Substitutions in a minibinder against a Sphingomonadaceae DNA-binding protein

The starting design is a 77-residue minibinder that rests its second, third and fourth helices and an acidic loop against a DNA-binding protein from Sphingomonadaceae. All structures and outcomes here come from computation, not from laboratory measurement.

Target sequence: MSMQSYKPTLKMASAARRGLRLREKFDRGGTQVGVDRAHQLVERRDLTAADVKSMHSFFARHDVDKAGKAHKWNSDSDPSAGFIAWLLWGGDAGKQWADRKVRTINDE

Starting design: MSKREVREEIVALFEGGEIDADEMFTRFFAHADEDDIDRSERALASVPDDDNDDEEDEAFLEVLYLLLRELIEREDQ

Predicted starting complex, target first:
């Protein structure tokens, strides 16, 4: 079994940078795990297949947070904690990317 | 250095092959003010998804490069 590595796209890195910035500004969103993920994405460090699966699971579990009533989704001025966490993991770009890569991993 | 001068230097270094796309990305955000960051982040989020990571990155870089050129022109005011 070959060890595959997965480099985050620039779009994912940009989303993670935005997440870190908004988290600092509003003091909400994500855990230390999310912050560590965001740094991996911003630095475009190679991720493992396990990382990709973890991201895929995160997005699946947290898709419901878009329907939350506190603050706003996709807002620079009043972002929800759920939105900021979403961005830390790469945002919609990260979700689309993880969905693509999981299909590749599962075909092994 | 003024914001304009910093942006011009980033463009010149990138066009001359002295910095790569990752370095251009890093330098852009290190020197942008908050209003420029918010607008730039929205524009970059609008880059279409692509099944090919390299094609998506190329499209992202085109938008980033155009944003830098646009910000330089605004500072001419």
């Amino acid at each position: 079994m070959s060890m595959q590595s997965y480099k985050p796209t620039l779009k994912m890195a940009s989303a993670a940078r935005r997440g870190l910035r908004l988290r600092e500004k509003f003091d909400r969103g994500g855990t230390q795990v999310g912050v560590d993920r965001a740094h991996q994405l911003v630095e475009r460090r190679d991720l493992t297949a396990a990382d990709v699966k973890s991201m895929h699971s995160f997005f699946a579990r947290h898709d419901v947070d878009k329907a939350g009533k506190a603050h706003k989704w996709n807002s620079d001025s009043d972002p929800s904690a759920g939105f900021i966490a979403w961005l830390l993991w790469g945002g919609d770009a990260g979700k689309q990317w993880a969905d693509r890569k999981v299909r590749t991993i599962n075909d092994e | 250095m003024s914001k304009r001068e910093v942006r011009e230097e980033i463009v010149a270094l990138f066009e001359g092959g002295e910095i790569d796309a990752d370095e251009m990305f890093t330098r852009f955000f290190a020197h942008a003010d908050e209003d420029d960051i918010d607008r730039s982040e929205r524009a970059l989020a609008s880059v279409p998804d692509d099944d090919n990571d390299d094609e998506e990155d190329e499209a992202f870089l085109e938008v980033l490069y155009l944003l830098l050129r646009e910000l330089i022109e605004r500072e001419d005011q």

Residues belong to the binder unless marked as the target's. The site is rich in arginine and lysine, which the binder meets with acids: E34, D38 and E41 pair with the cluster of target R18, R21 and K25, D53 with target R100 and K101, and D57 with target R44. F25, F60 and L61 cover a patch around target L10 and S14. Each mutant is compared with the baseline, the best design so far.

1. D49N/D50V/D57P is predicted to be severely damaging. In the baseline, D49 forms a salt bridge with target K11, the D50 backbone hydrogen-bonds to target R100, and D57 engages both target R44 and the backbone of target L10. The mutant cannot be placed reliably. It loses three negative charges, and proline may distort helix 4.

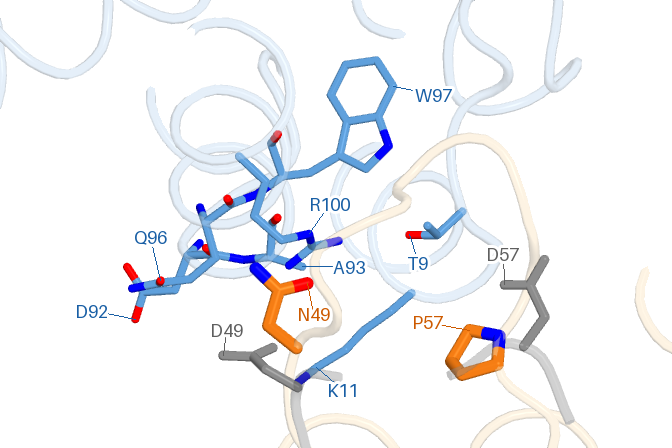
D49N and D57P overlaid on the baseline pose near target T9, K11 and Q96, with old side chains gray, new ones orange and target residues blue. Here and below, any dashes link polar atoms that lie close in one sampled model; the text follows the consensus of the predictions, so the two can differ.

2. R42N/D49E/F60R is also predicted to be very damaging. R42 normally pairs with target D76, while F60 lies against target L10, K11 and S14. No dependable arrangement emerges, but arginine at 60 would plausibly sacrifice nonpolar packing and repel target K11.

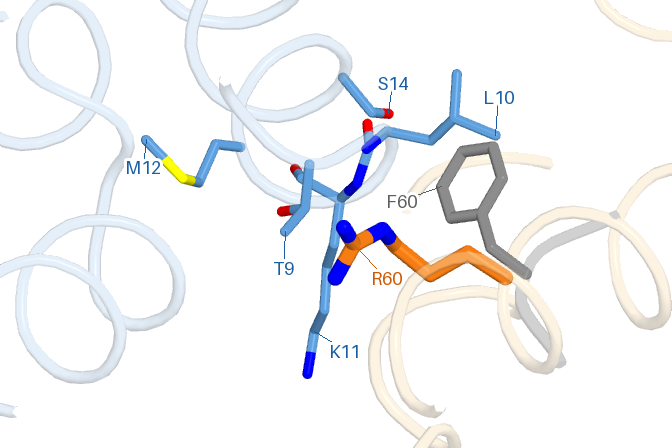
F60R overlaid on the baseline pose beside target L10, K11 and S14.

3. For E41Y/D57Y, the prediction is strongly damaging. Neutral tyrosines cannot replace the salt bridges from E41 to target R18 and R21, or from D57 to target R44. That may be why the binder's placement becomes uncertain.

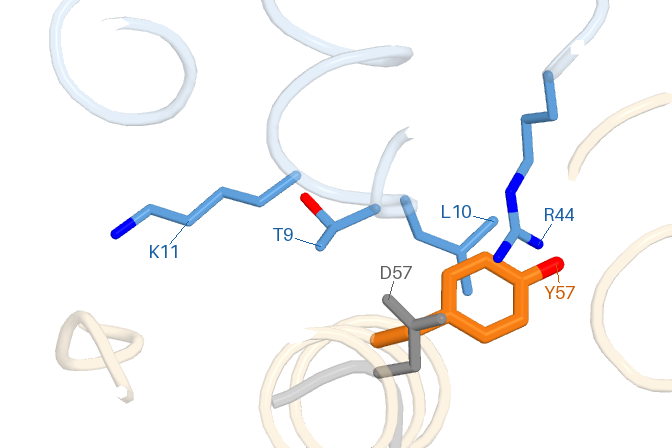
D57Y superimposed on the baseline pose near target T9, L10 and R44.

4. E41S/R42M/D51G is predicted to be highly damaging. S41 only grazes target R18, M42 lets go of target D76, and G51 hardly reaches target R100. Helix 3 thus gives up salt bridges at two adjacent positions, a likely source of the harm.

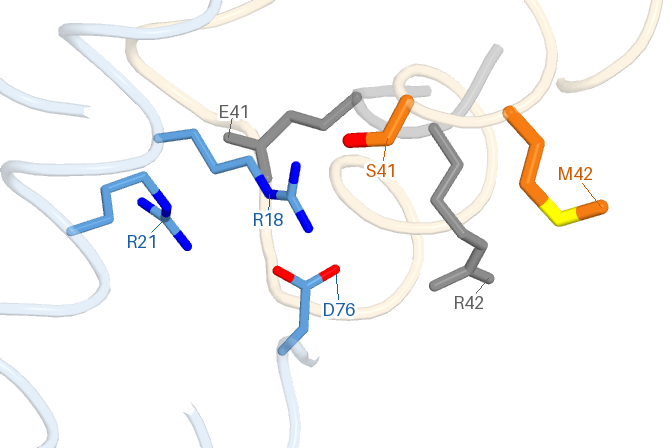
E41S and R42M with target R18, R21 and D76.

5. D22V/D38N/D51G is predicted to be advantageous and becomes the baseline. V22 still leans on target R44, without the salt bridge. N38 trades its salt bridge to target R21 for a hydrogen bond and removes a negative charge beside target D76, probably easing repulsion. G51 has little contact with target R100, and D49 switches to that arginine from target K11. No single substitution can take the credit.

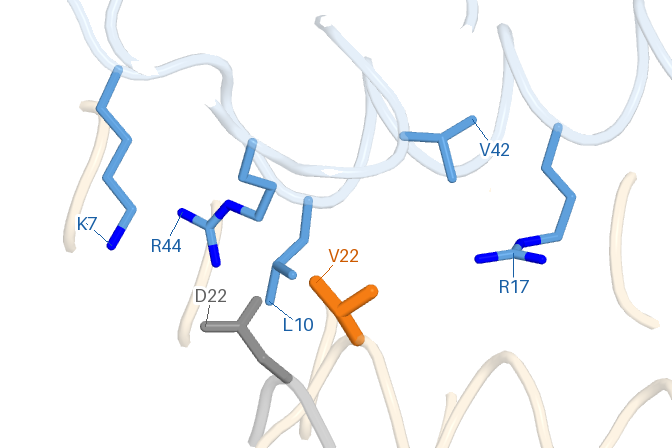
D22V with target L10, V42 and R44.

6. A strongly damaging effect is predicted for E34K/E41M. The baseline acids pair with target K25, R18 and R21. The mutant has no trustworthy placement, but lysine would put like charge near target K25, and methionine offers the arginines no countercharge.

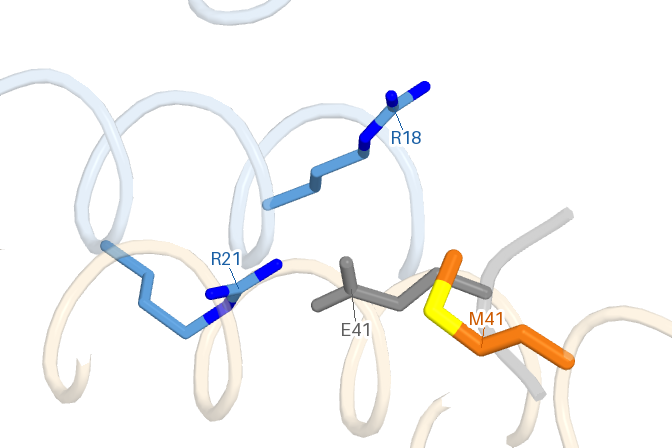
E41M overlaid on the baseline pose beside target R18 and R21.

7. F25Y/A45G is predicted to be severely damaging. The ring at 25 shifts its packing from target S14 and R17 to target L10. Y25 hydrogen-bonds to target R17, while T26 loses its own bond to that residue. G45 preserves a backbone hydrogen bond to target K11, though glycine may loosen helix 3.

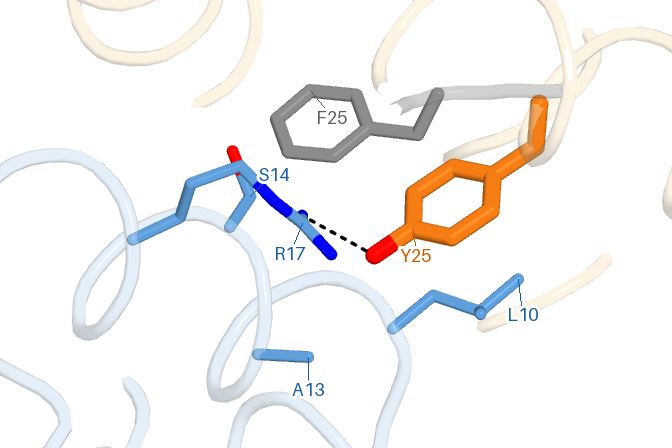
F25Y with target L10, S14 and R17.

8. F25M/I37A/E41D is predicted to be advantageous, and all three substitutions carry forward. M25 stays against target S14 but leaves target R17, and A37 largely withdraws from target R21. The shorter D41 bridges target R17 and R21, where glutamate bridged target R18 and R21, and still lies against target R18. The smaller side chains together may seat the acid better among these arginines.

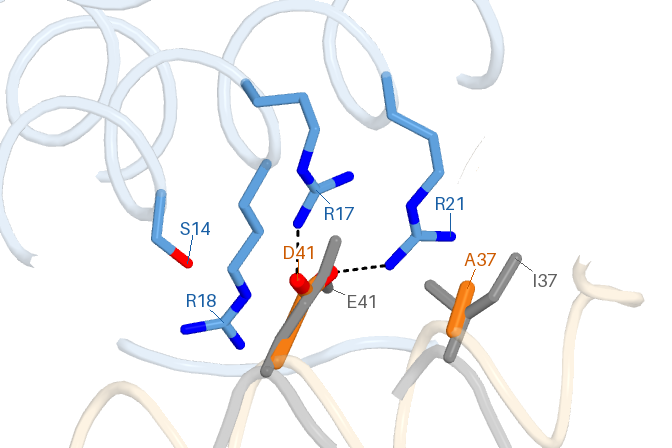
E41D and I37A with target R17, R18 and R21.

9. M25W/D41G comes out as damaging in the prediction. W25 rests on target R17 instead of target S14, and G41 has no lasting contact. Losing the acid's salt bridges is a likely cause, and R42 and A45 also lose hydrogen bonds to target N74 and K11.

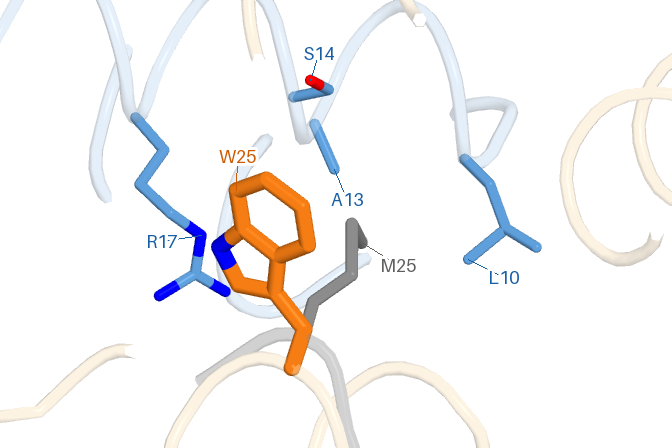
M25W with target L10, S14 and R17.

10. D41Y/L44W/G51D is predicted to be damaging. Y41 spreads across target S14, R17, R18 and R21, W44 only skims target K11 and S14 as leucine did, and D51 restores packing against target R100. Broader contact at 41 appears to be a poor exchange for charge pairing.

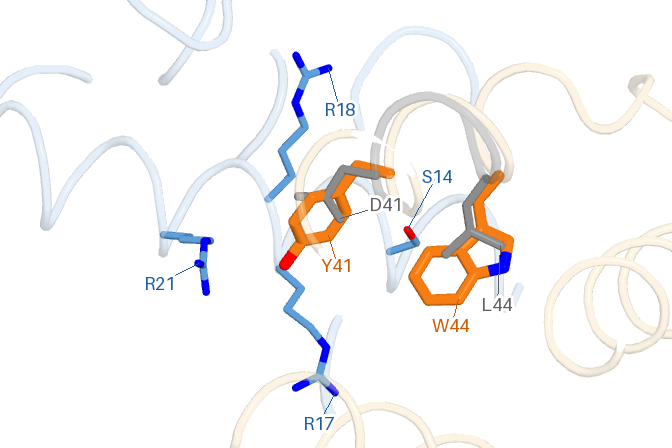
D41Y and L44W with target S14, R17, R18 and R21.

11. The prediction for E34V/N38H/D57V is very damaging. It removes the acids paired with target K25 and R44 and replaces the amide bonded to target R21. The new contacts are too uncertain to read, but valine supplies neither charge nor side-chain hydrogen bonds, and it is a mediocre helix former.

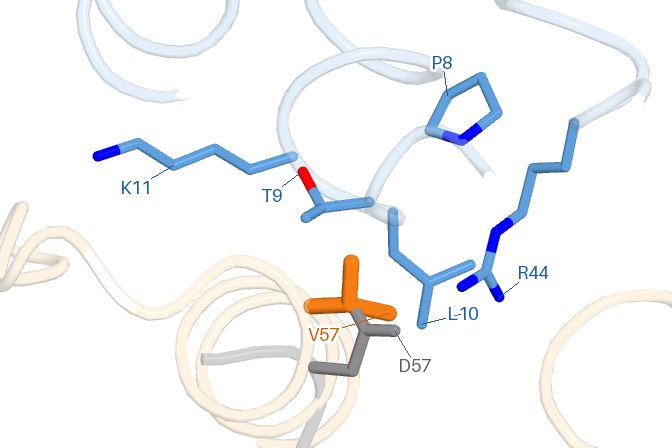
D57V superimposed on the baseline pose near target T9, L10 and R44.

12. F29R/F60W is predicted to be highly damaging. Where F29 lay against target R17, R29 pairs with target D76 but crowds the like-charged target R18. W60 keeps the same partners as phenylalanine. E34 and N38 lose their links to target K25 and R21, suggesting that the new salt bridge does not repay the disturbance along helix 3.

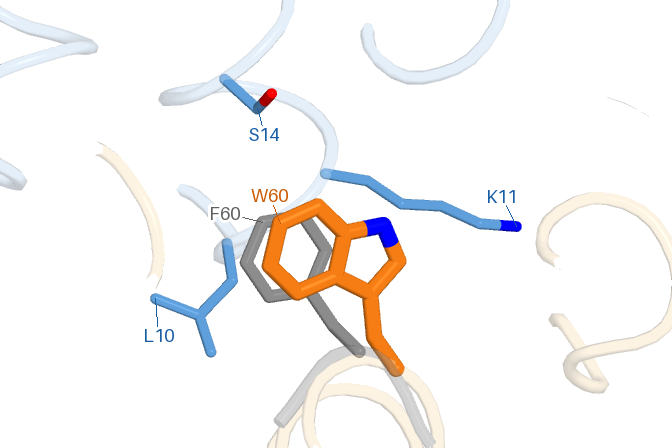
F60W with target L10, K11 and S14.

13. V22I/A45L/D57P is strongly damaging by prediction. L45 adds packing against target K11, S14 and A15, but I22 slips away from target R44, and P57 retains none of the aspartate's contacts. D53 and E56 also lose hydrogen bonds to target W97 and T9, consistent with proline disturbing helix 4.

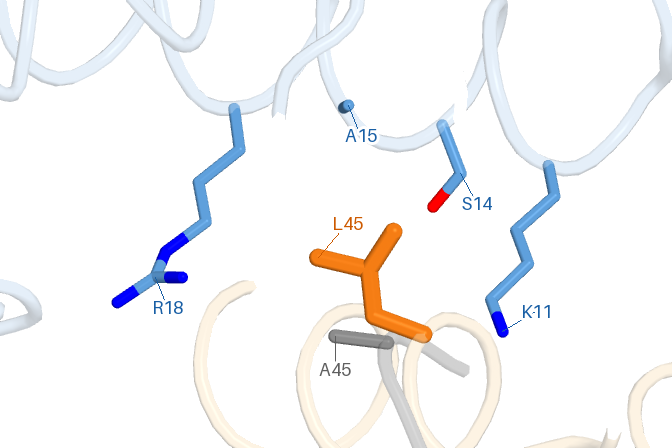
A45L with target K11, S14 and A15.

14. R7Y/T26K is predicted to be advantageous and gives the new baseline. Neither position holds a consistent contact with the target immediately before or after the change, so the contacts do not explain the gain.

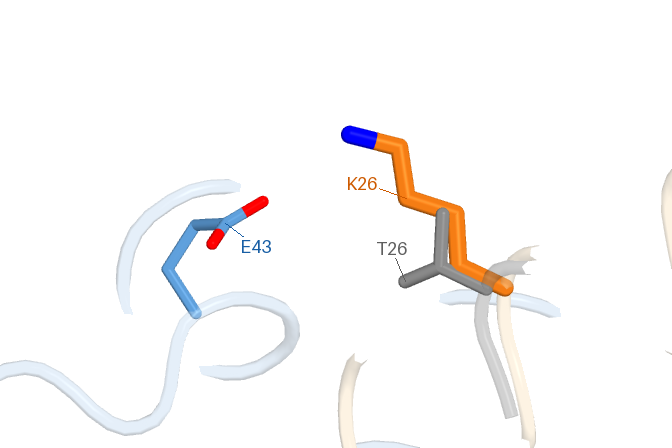
T26K with target E43.

15. E15A/G16A/R74L is predicted to be tolerated, making essentially no difference, and is not carried forward. None of these positions engages the target in either design. R42 loses its hydrogen bond to the backbone of target N74 at no evident cost.

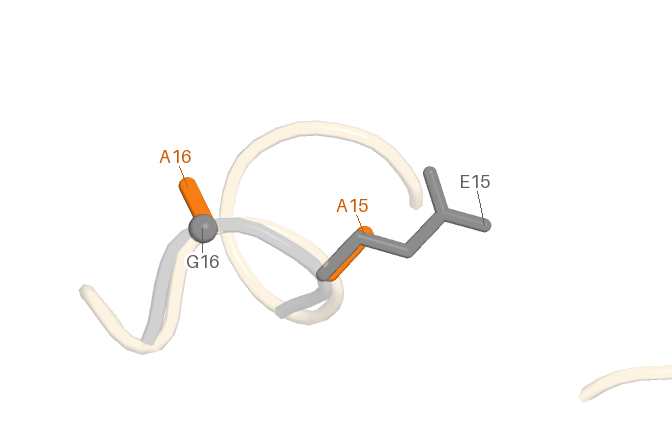
E15A and G16A, with no target residue near enough to show.

16. D49G/F60Y is predicted to be damaging. Y60 keeps the ring's packing and adds a hydrogen bond to target S14, but G49 gives up packing against target Q96 and the salt bridge to target R100. The loop's loss may outweigh the new bond, although the hydroxyl could itself be unhelpful.

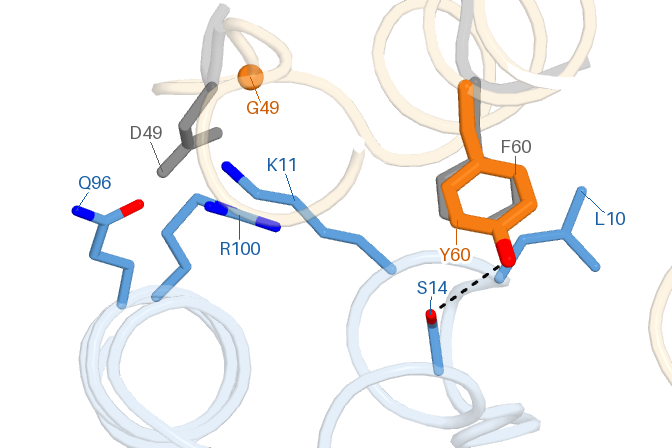
F60Y and D49G with target L10, S14, Q96 and R100.

The best design overall is mutant 14, which carries R7Y/D22V/F25M/T26K/I37A/D38N/E41D/D51G. It is predicted to be far better than the start, with a confidently modelled interface.

Final design: MSKREVYEEIVALFEGGEIDAVEMMKRFFAHADEDDANRSDRALASVPDDGNDDEEDEAFLEVLYLLLRELIEREDQ

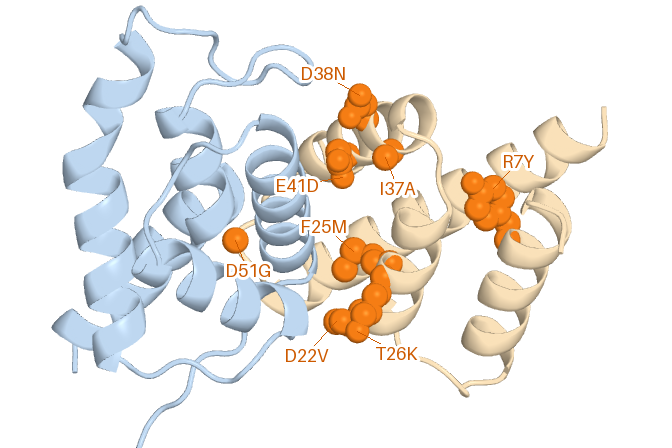
The final complex, with the target pale blue, the binder pale orange and side chains that differ from the start as orange spheres.

Against this target, the predictions favor well-placed acids around a small nonpolar patch, though the substitutions came in groups and individual roles are inferred. An acid suits position 41, among target R17, R18 and R21, and aspartate suits 57, beside target L10 and R44: every mutant that removes either charge fares worse. E34, D49 and D53 add salt bridges to target K25, R100 and K101. Near target D76, neutral N38 and positive R42 appear to fit.

For packing, the predictions favor a design with V22 against target R44, M25 against target S14, F29 against target R17, and F60 and L61 over target L10. They argue against proline at 57, glycine within helix 3, larger rings at 25 or 60, positive charge at 29, 34 or 60, and trading the key salt bridges for bulk.